User: The target is an MpsC domain-containing protein of a Na+-translocating membrane potential-generating system, from Alphaproteobacteria.

Target sequence: METVRTIDGEIEDIRDRISSTGDSVCELHLITSGGKEKCFAYADKATIVQNLLKKMQELATRNGVAHIKELHVRVEVTGIVKNQSSSKDLIVTAVKIQQ

Starting nanobody: QVQLVESGGGLVQAGGSLRLSCAASGFTVSDNLMGWYRQAPGKQRELVAAILISGRIYYADFVKGRFTISRGNAKNTVYLQMNSLSVEDTAVYYCATSVYRKGSSSTWGYWGQGTQVTVSS

Here is the predicted structure of the unmutated complex.
């Protein structure tokens, strides 16, 4: 069973990876009102999250902070919740910076 | 206009070295995931190496420490230094970028035309 969810939270961390077949994967870690959430982005959606990482790193440098979590940047993440074999991980389809 | 142009291929003896270059235009290489693939006749295209936006680097297992991917950001170019080449490395080598392309769901939006590497015994 898969459902569409939208969640809001502050960016805690972004981790990029690539698989042995060349498929891009990103983890977007959020602090939400309901606790910590881990979102996964794949392929072209991973590129969106990778570009977000780059923006956050540039902003961290400009503001003189060591970690992107210190920026307290909020995002809205839309995605699909995986079947029961995985816990509550959200599969990202869109990300929007909140102001 | 997004464009990738590979160069540096050619004929080399086994045990030799080649340096491939991928000159990019229409985007900045450091803003994107960049990768090298290869395709031998009758085989599927396979990932050789990638450098992520974060600077993290991936190498395929068959590389075994022989190849090095790097970026020359001032020249907007990605390189693949290939050492200790063997006949099994003979293939067309392609550069790829994660720049978004409308209508594609792939990690890789754009590809170069490829450069031939031929390793003689």
């Amino acid at each position: 069973m898969e459902t569409v969810r939208t969640i809001d939270g502050e960016i805690e961390d972004i981790r990029d990876r690539i698989s042995s077949t060349g498929d891009s994967v990103c983890e977007l870690h959020l602090i939400t009102s309901g606790g910590k959430e881990k979102c996964f982005a794949y392929a072209d959606k991973a590129t969106i999250v990778q570009n977000l990482l780059k923006k956050m790193q540039e902003l961290a440098t400009r503001n003189g902070v060591a970690h992107i979590k210190e920026l307290h940047v909020r995002v809205e993440v839309t995605g699909i919740v995986k079947n029961q074999s995985s816990s509550k991980d959200l599969i990202v389809t869109a990300v929007k910076i909140q102001q | 206009q997004v464009q990738l142009v590979e160069s540096g291929g050619g004929l080399v003896q086994a045990g030799g070295s080649l340096r491939l270059s991928c000159a990019a235009s229409g985007f900045t290489v450091s803003d994107n995931l960049m990768g090298w693939y290869r395709q031998a006749p009758g085989k599927q295209r396979e990932l050789v190496a990638a450098i992520l936006i974060s600077g993290r680097i991936y190498y395929a297992d068959f590389v075994k420490g022989r190849f090095t991917i790097s970026r020359g950001n001032a020249k907007n170019t990605v390189y693949l230094q290939m050492n200790s080449l063997s006949v099994e490395d003979t293939a067309v080598y392609y550069c790829a970028t994660s720049v978004y392309r409308k209508g594609s769901s792939s990690t890789w939006g754009y590809w170069g035309q490829g450069t031939q590497v031929t390793v003689s015994s």

Where is the site?

Expert: It spans the target's strand and loop residues D16 to S24, plus A43 and a helical face from D44 to Q57. Numbering is sequential along each chain, not an antibody scheme. Every structure and binding outcome here comes from computation, not experiment.

At the start, binder L33, A50, L52, Y58 and W108 surround target I18. Binder Y37, S54, T107 and W108 hydrogen-bond to target T21, D16, S24 and G22, respectively. At the helix, binder I53 lies against Q50 and K54, and binder D31 forms a salt bridge with K54. Each trial is compared with the baseline, the best design so far.

User: Does binding get worse or better with the binder replacement Y58H?

Expert: Most likely neither, so the baseline stays. In CDR2, Y58 touches target I18 and S20. Histidine keeps only I18, and binder A50 loses its own contact with I18. A smaller aromatic ring appears sufficient here.

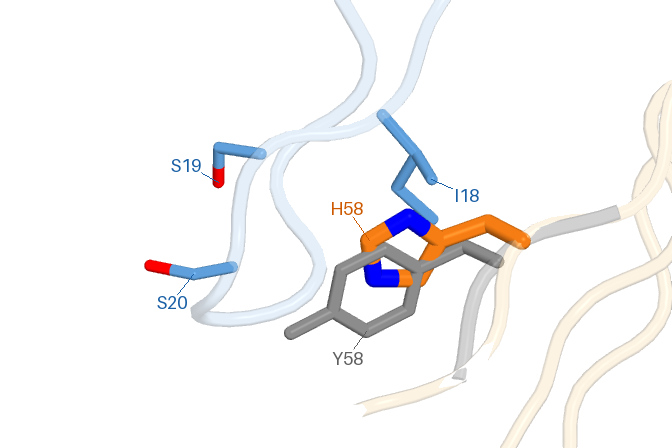
Y58H beside target I18, S19 and S20, with the old side chain gray, the new one orange and target residues blue. The close-ups each come from a single predicted structure, whose polar contacts are dashed; the discussion ignores those that don't recur across predictions.

User: If the binder carried S98H, would binding get stronger?

Expert: No, it is predicted to weaken greatly. S98 in CDR3 only grazes target T47, and with histidine the binder has no reliable placement. The ring may need more room than this spot offers.

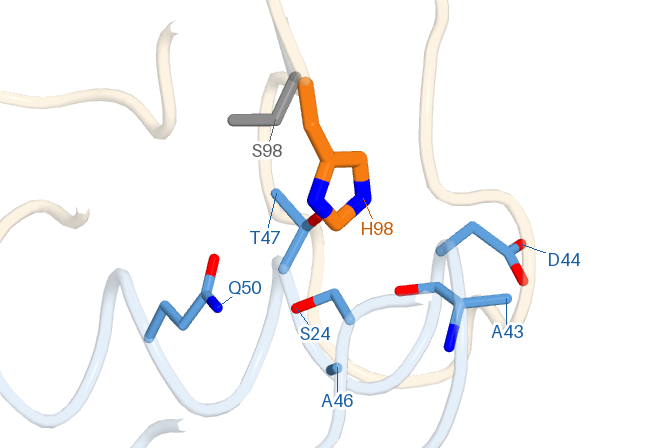
S98H overlaid on the earlier pose, near target D44, T47 and Q50.

User: How does S54A change affinity?

Expert: It probably raises it substantially, and this variant becomes the baseline. S54 in CDR2 hydrogen-bonds to target D16, whereas alanine rests against target L53 on the helix. Binder L52 gains contact with target Q50, and binder I53 gains contact with T47 and a backbone hydrogen bond to Q50. Binder A50 and Y58 release target I18 and S20, respectively. A small nonpolar side chain seems to seat CDR2 better on the helix, outweighing the lost bonds.

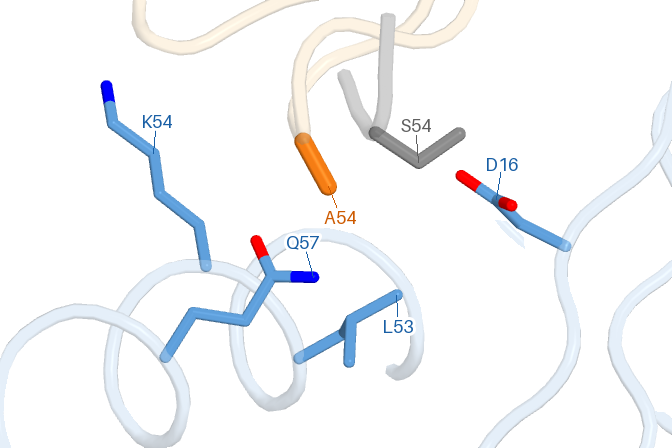
S54A with target D16, L53, K54 and Q57.

User: Comment on whether T107Y favours or disfavours binding.

Expert: It strongly disfavours predicted binding. T107 in CDR3 fits against target S24 and hydrogen-bonds to its backbone, while the tyrosine variant yields no convincing complex. Tyrosine also has a hydroxyl, but probably holds it too far out to make that bond.

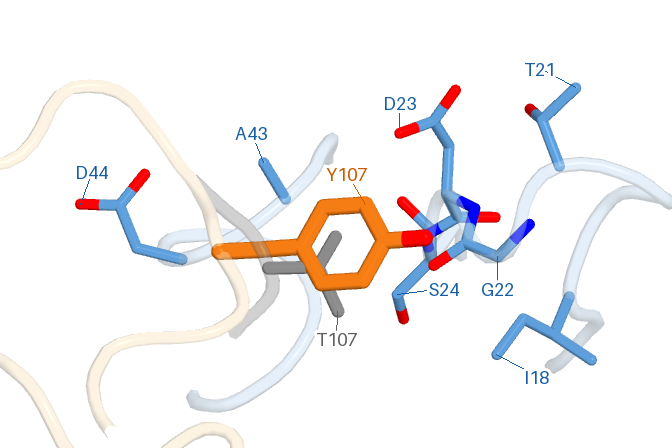
T107Y overlaid on the earlier pose, near target G22, D23 and S24.

User: Is binding worse or better with T107L?

Expert: Much worse, most likely, with no dependable binding arrangement. Leucine is larger than threonine and lacks a hydroxyl for the backbone of target S24, and either difference could matter.

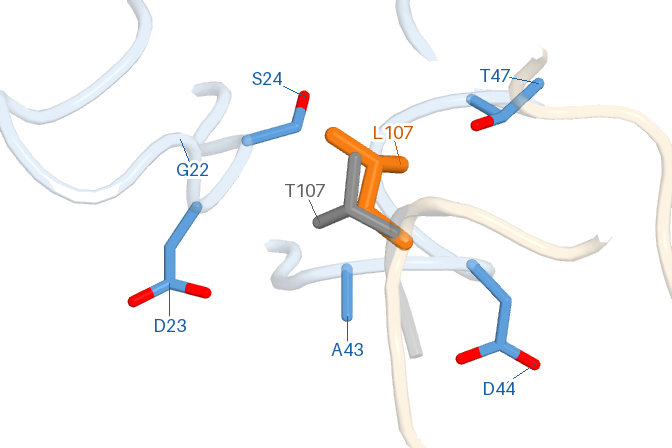
T107L overlaid on the earlier pose, near target S24, A43 and D44.

User: Would Y58H strengthen binding now that the baseline carries S54A?

Expert: No, binding is expected to stay about the same, so Y58 remains. Both rings contact only target I18 in this setting, which suggests that they do the same job.

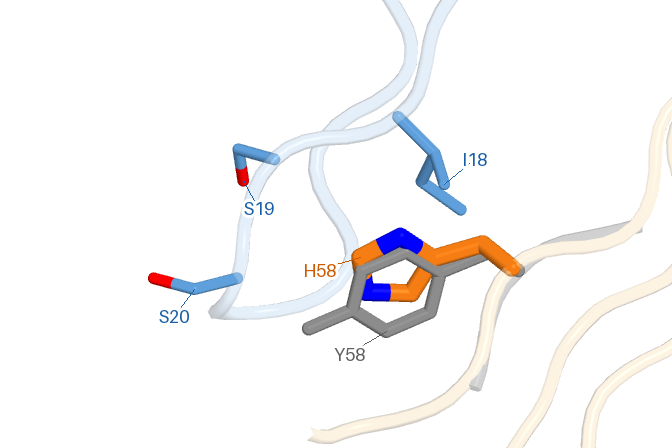
Y58H with target I18, S19 and S20.

User: What does S98R do to affinity?

Expert: It probably lowers it. Where serine brushes target T47, arginine makes a salt bridge with D23 and a hydrogen bond to the G22 backbone. Binder L33 shifts from target Q50 to I18, and binder A54 and R56 gain contacts with target K54 and D16, respectively. However, binder Y37 loses its bond to the target T21 backbone, and binder L52 leaves Q50. Accommodating arginine apparently costs more than the new salt bridge returns.

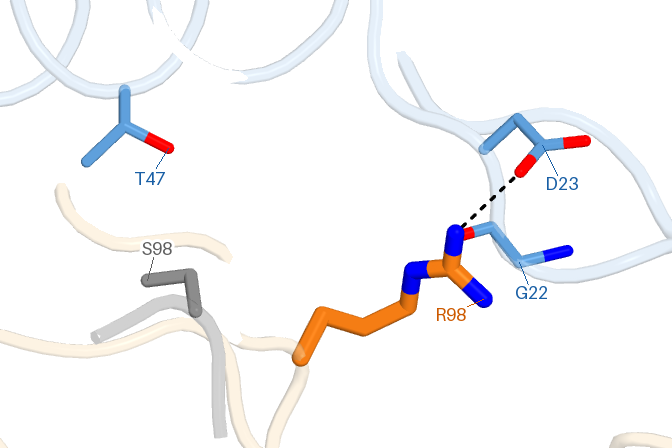
S98R with target G22, D23 and T47.

User: Does L33W favour or disfavour binding?

Expert: It heavily disfavours it in the prediction. In the baseline, L33 of CDR1 lies against target Q50, but the tryptophan variant cannot be placed with confidence. Its double ring may be too bulky to fit beside the helix.

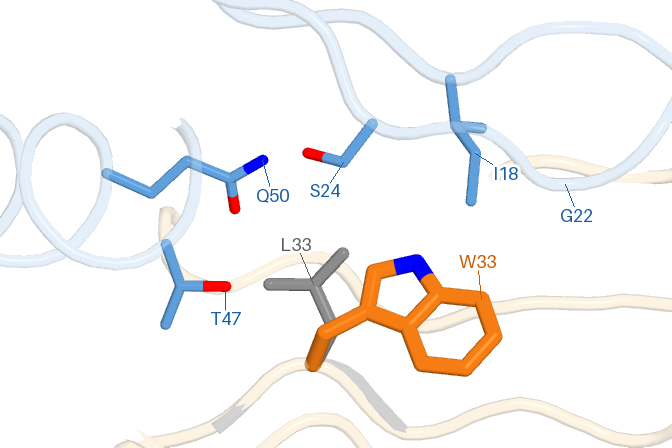
L33W overlaid on the earlier pose, near target I18, T47 and Q50.

User: Can you tell me whether binding gets worse or better with T107I?

Expert: Far worse, most likely, and no trustworthy complex emerges. Isoleucine keeps threonine's branching near the backbone but has no hydroxyl to offer target S24. Together with tyrosine and leucine, it suggests that this position needs a compact hydrogen-bonding side chain.

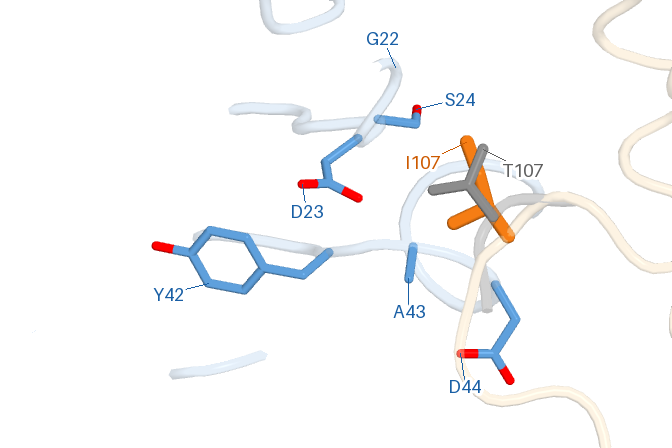
T107I overlaid on the earlier pose, near target D23, S24 and A43.

User: If the binder carried L52V, would it be expected to bind more tightly?

Expert: No, modelled binding weakens sharply. L52 in CDR2 links target D16, R17 and I18 on the strand with Q50 on the helix. Valine leaves the binder's position uncertain, perhaps because it is too short to span both surfaces.

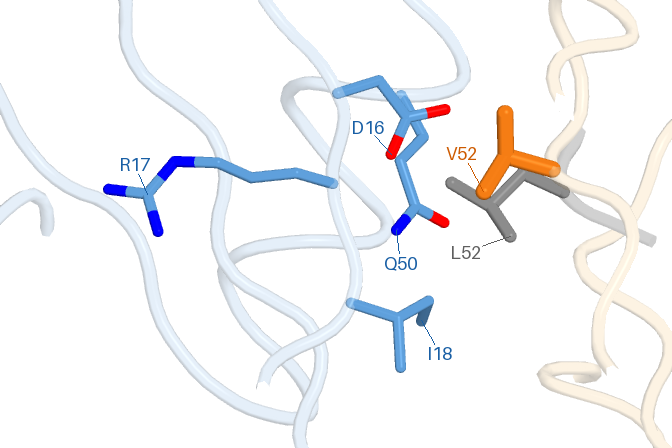
L52V with target D16, R17, I18 and Q50.

User: How does S98T affect affinity?

Expert: It probably lowers it a great deal. Serine hardly meets target T47, yet threonine gives no credible docking, so the contacts do not explain the loss. Since histidine and arginine also fare worse, the CDR3 loop may need a very small residue here.

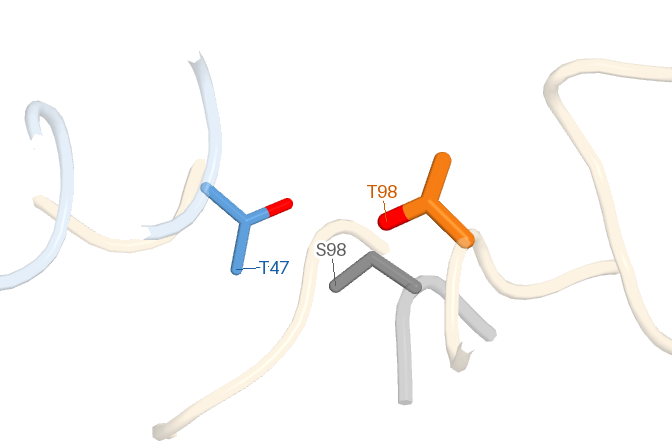
S98T with target T47.

User: Comment on whether I53Y helps or hinders binding.

Expert: It is predicted to hinder it severely. I53 in CDR2 nestles among target T47, Q50, N51 and K54, with a backbone hydrogen bond to Q50. No clear binding mode appears with tyrosine, whose long, flat ring may fit this helical patch poorly.

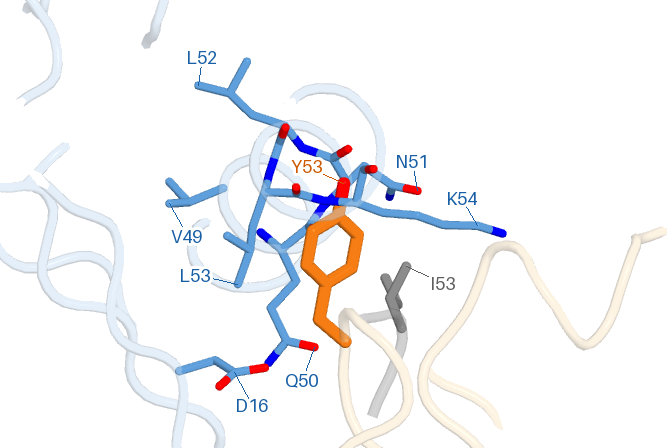
I53Y overlaid on the earlier pose, near target Q50, N51 and K54.

User: Does predicted binding get worse or better with the V99H variant?

Expert: Better, most likely, so V99H joins S54A in the baseline. Neither valine nor histidine at this CDR3 position keeps a consistent contact with the target. Binder Y58 regains target S20, though losing that contact made little difference in the first trial. An indirect effect on loop shape is possible, but the contacts leave the gain unexplained.

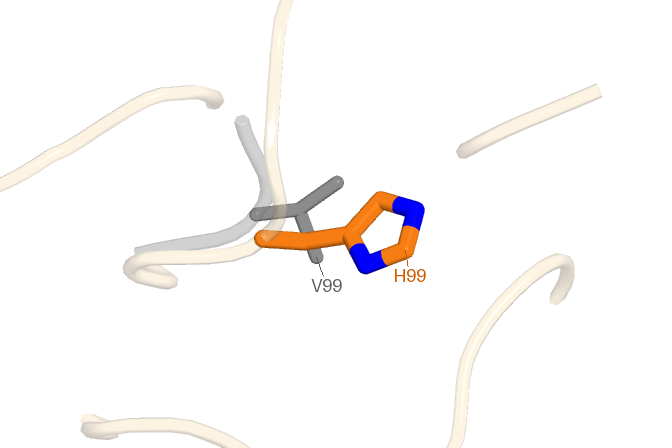
V99H, with no target residue close enough to be drawn.

User: Would adding S105R make binding stronger?

Expert: No, predicted binding stays about the same, and S105 is kept. Serine and arginine at this CDR3 position both just skim target A43 and D44. No salt bridge with D44 appears, so a nearby opposite charge does not guarantee a useful pair.

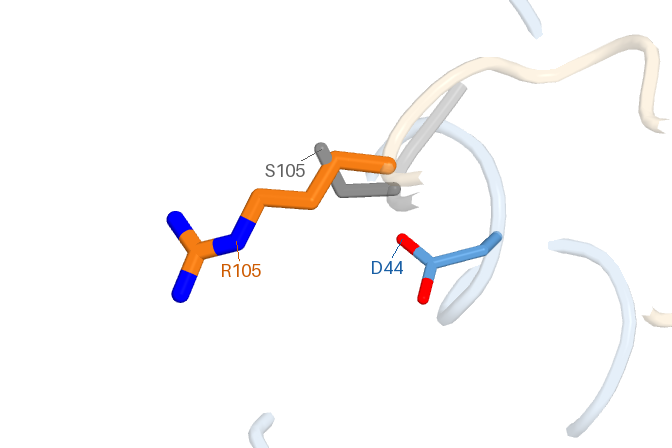
S105R with target D44.

User: How does L52I change affinity?

Expert: It probably reduces it steeply. Leucine reaches target D16, R17, I18 and Q50, while isoleucine gives no well-defined complex. The two share size and hydrophobicity, so the position of the branch seems to matter.

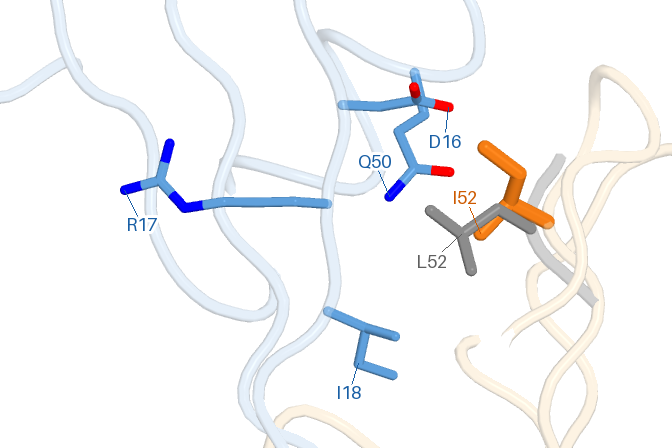
L52I overlaid on the earlier pose, near target D16, R17, I18 and Q50.

User: Is L33K favourable or unfavourable for binding?

Expert: Very unfavourable, according to the prediction. Leucine leans on target Q50, and with lysine the binder finds no reliable fit. Partly burying a charge may be costly, and the tryptophan result suggests that size matters here too.

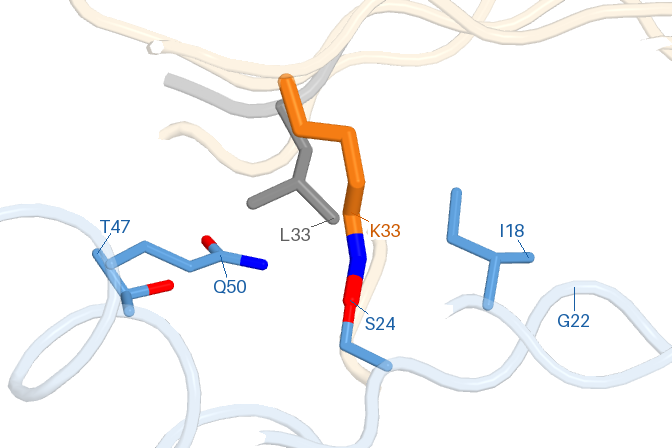
L33K with target I18, T47 and Q50.

User: Does binding get worse or better with L52D?

Expert: Much worse, most likely, with no settled placement on the target. Aspartate removes the nonpolar surface that meets target I18 and may repel target D16. Like valine and isoleucine, it probably cannot reproduce leucine's packing.

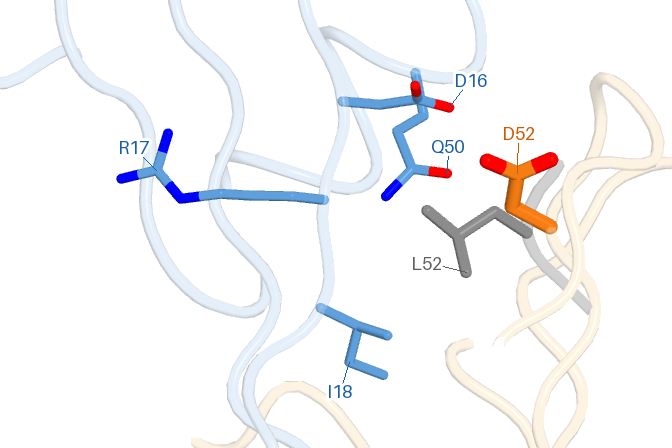
L52D overlaid on the earlier pose, near target D16, R17, I18 and Q50.

User: Which design is best overall?

Expert: S54A+V99H, which is predicted to bind far better than the starting nanobody, with moderate confidence in its modelled interface.

Final sequence: QVQLVESGGGLVQAGGSLRLSCAASGFTVSDNLMGWYRQAPGKQRELVAAILIAGRIYYADFVKGRFTISRGNAKNTVYLQMNSLSVEDTAVYYCATSHYRKGSSSTWGYWGQGTQVTVSS

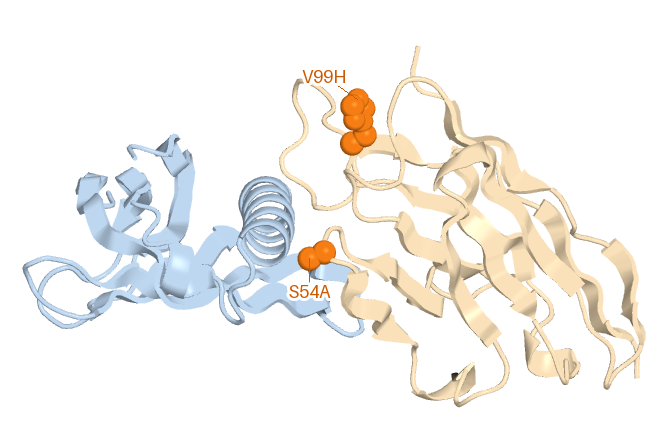
The whole final complex, with the target pale blue, the binder pale orange and the S54A+V99H side chains as orange spheres.

User: What does this target want from a binder?

Expert: The predictions favour closely fitted nonpolar side chains across its strand and helix. In the binder, that means leucine at 52 between target I18 and Q50, isoleucine at 53 along the helix, leucine at 33 against Q50, and alanine rather than serine at 54 beside target L53. Binder W108 and Y58 cover target I18, with histidine also tolerated at 58.

Polar contacts complete the modelled interface. Binder Y37, W108 and T107 hydrogen-bond to the target backbone at T21, G22 and S24, respectively. Binder D31 and R56 form salt bridges with target K54 and D16, and binder S30 adds a backbone hydrogen bond to K54. Of these binder positions, only 107 is varied in the trials, and threonine is preferred. Elsewhere in CDR3, the predictions favour serine at 98 and histidine at 99, despite little direct contact.

They argue against extra bulk or charge at binder 33, a large ring at 53, altered branching or charge at 52, and larger side chains at 98 or 107, even when a replacement offers a new salt bridge.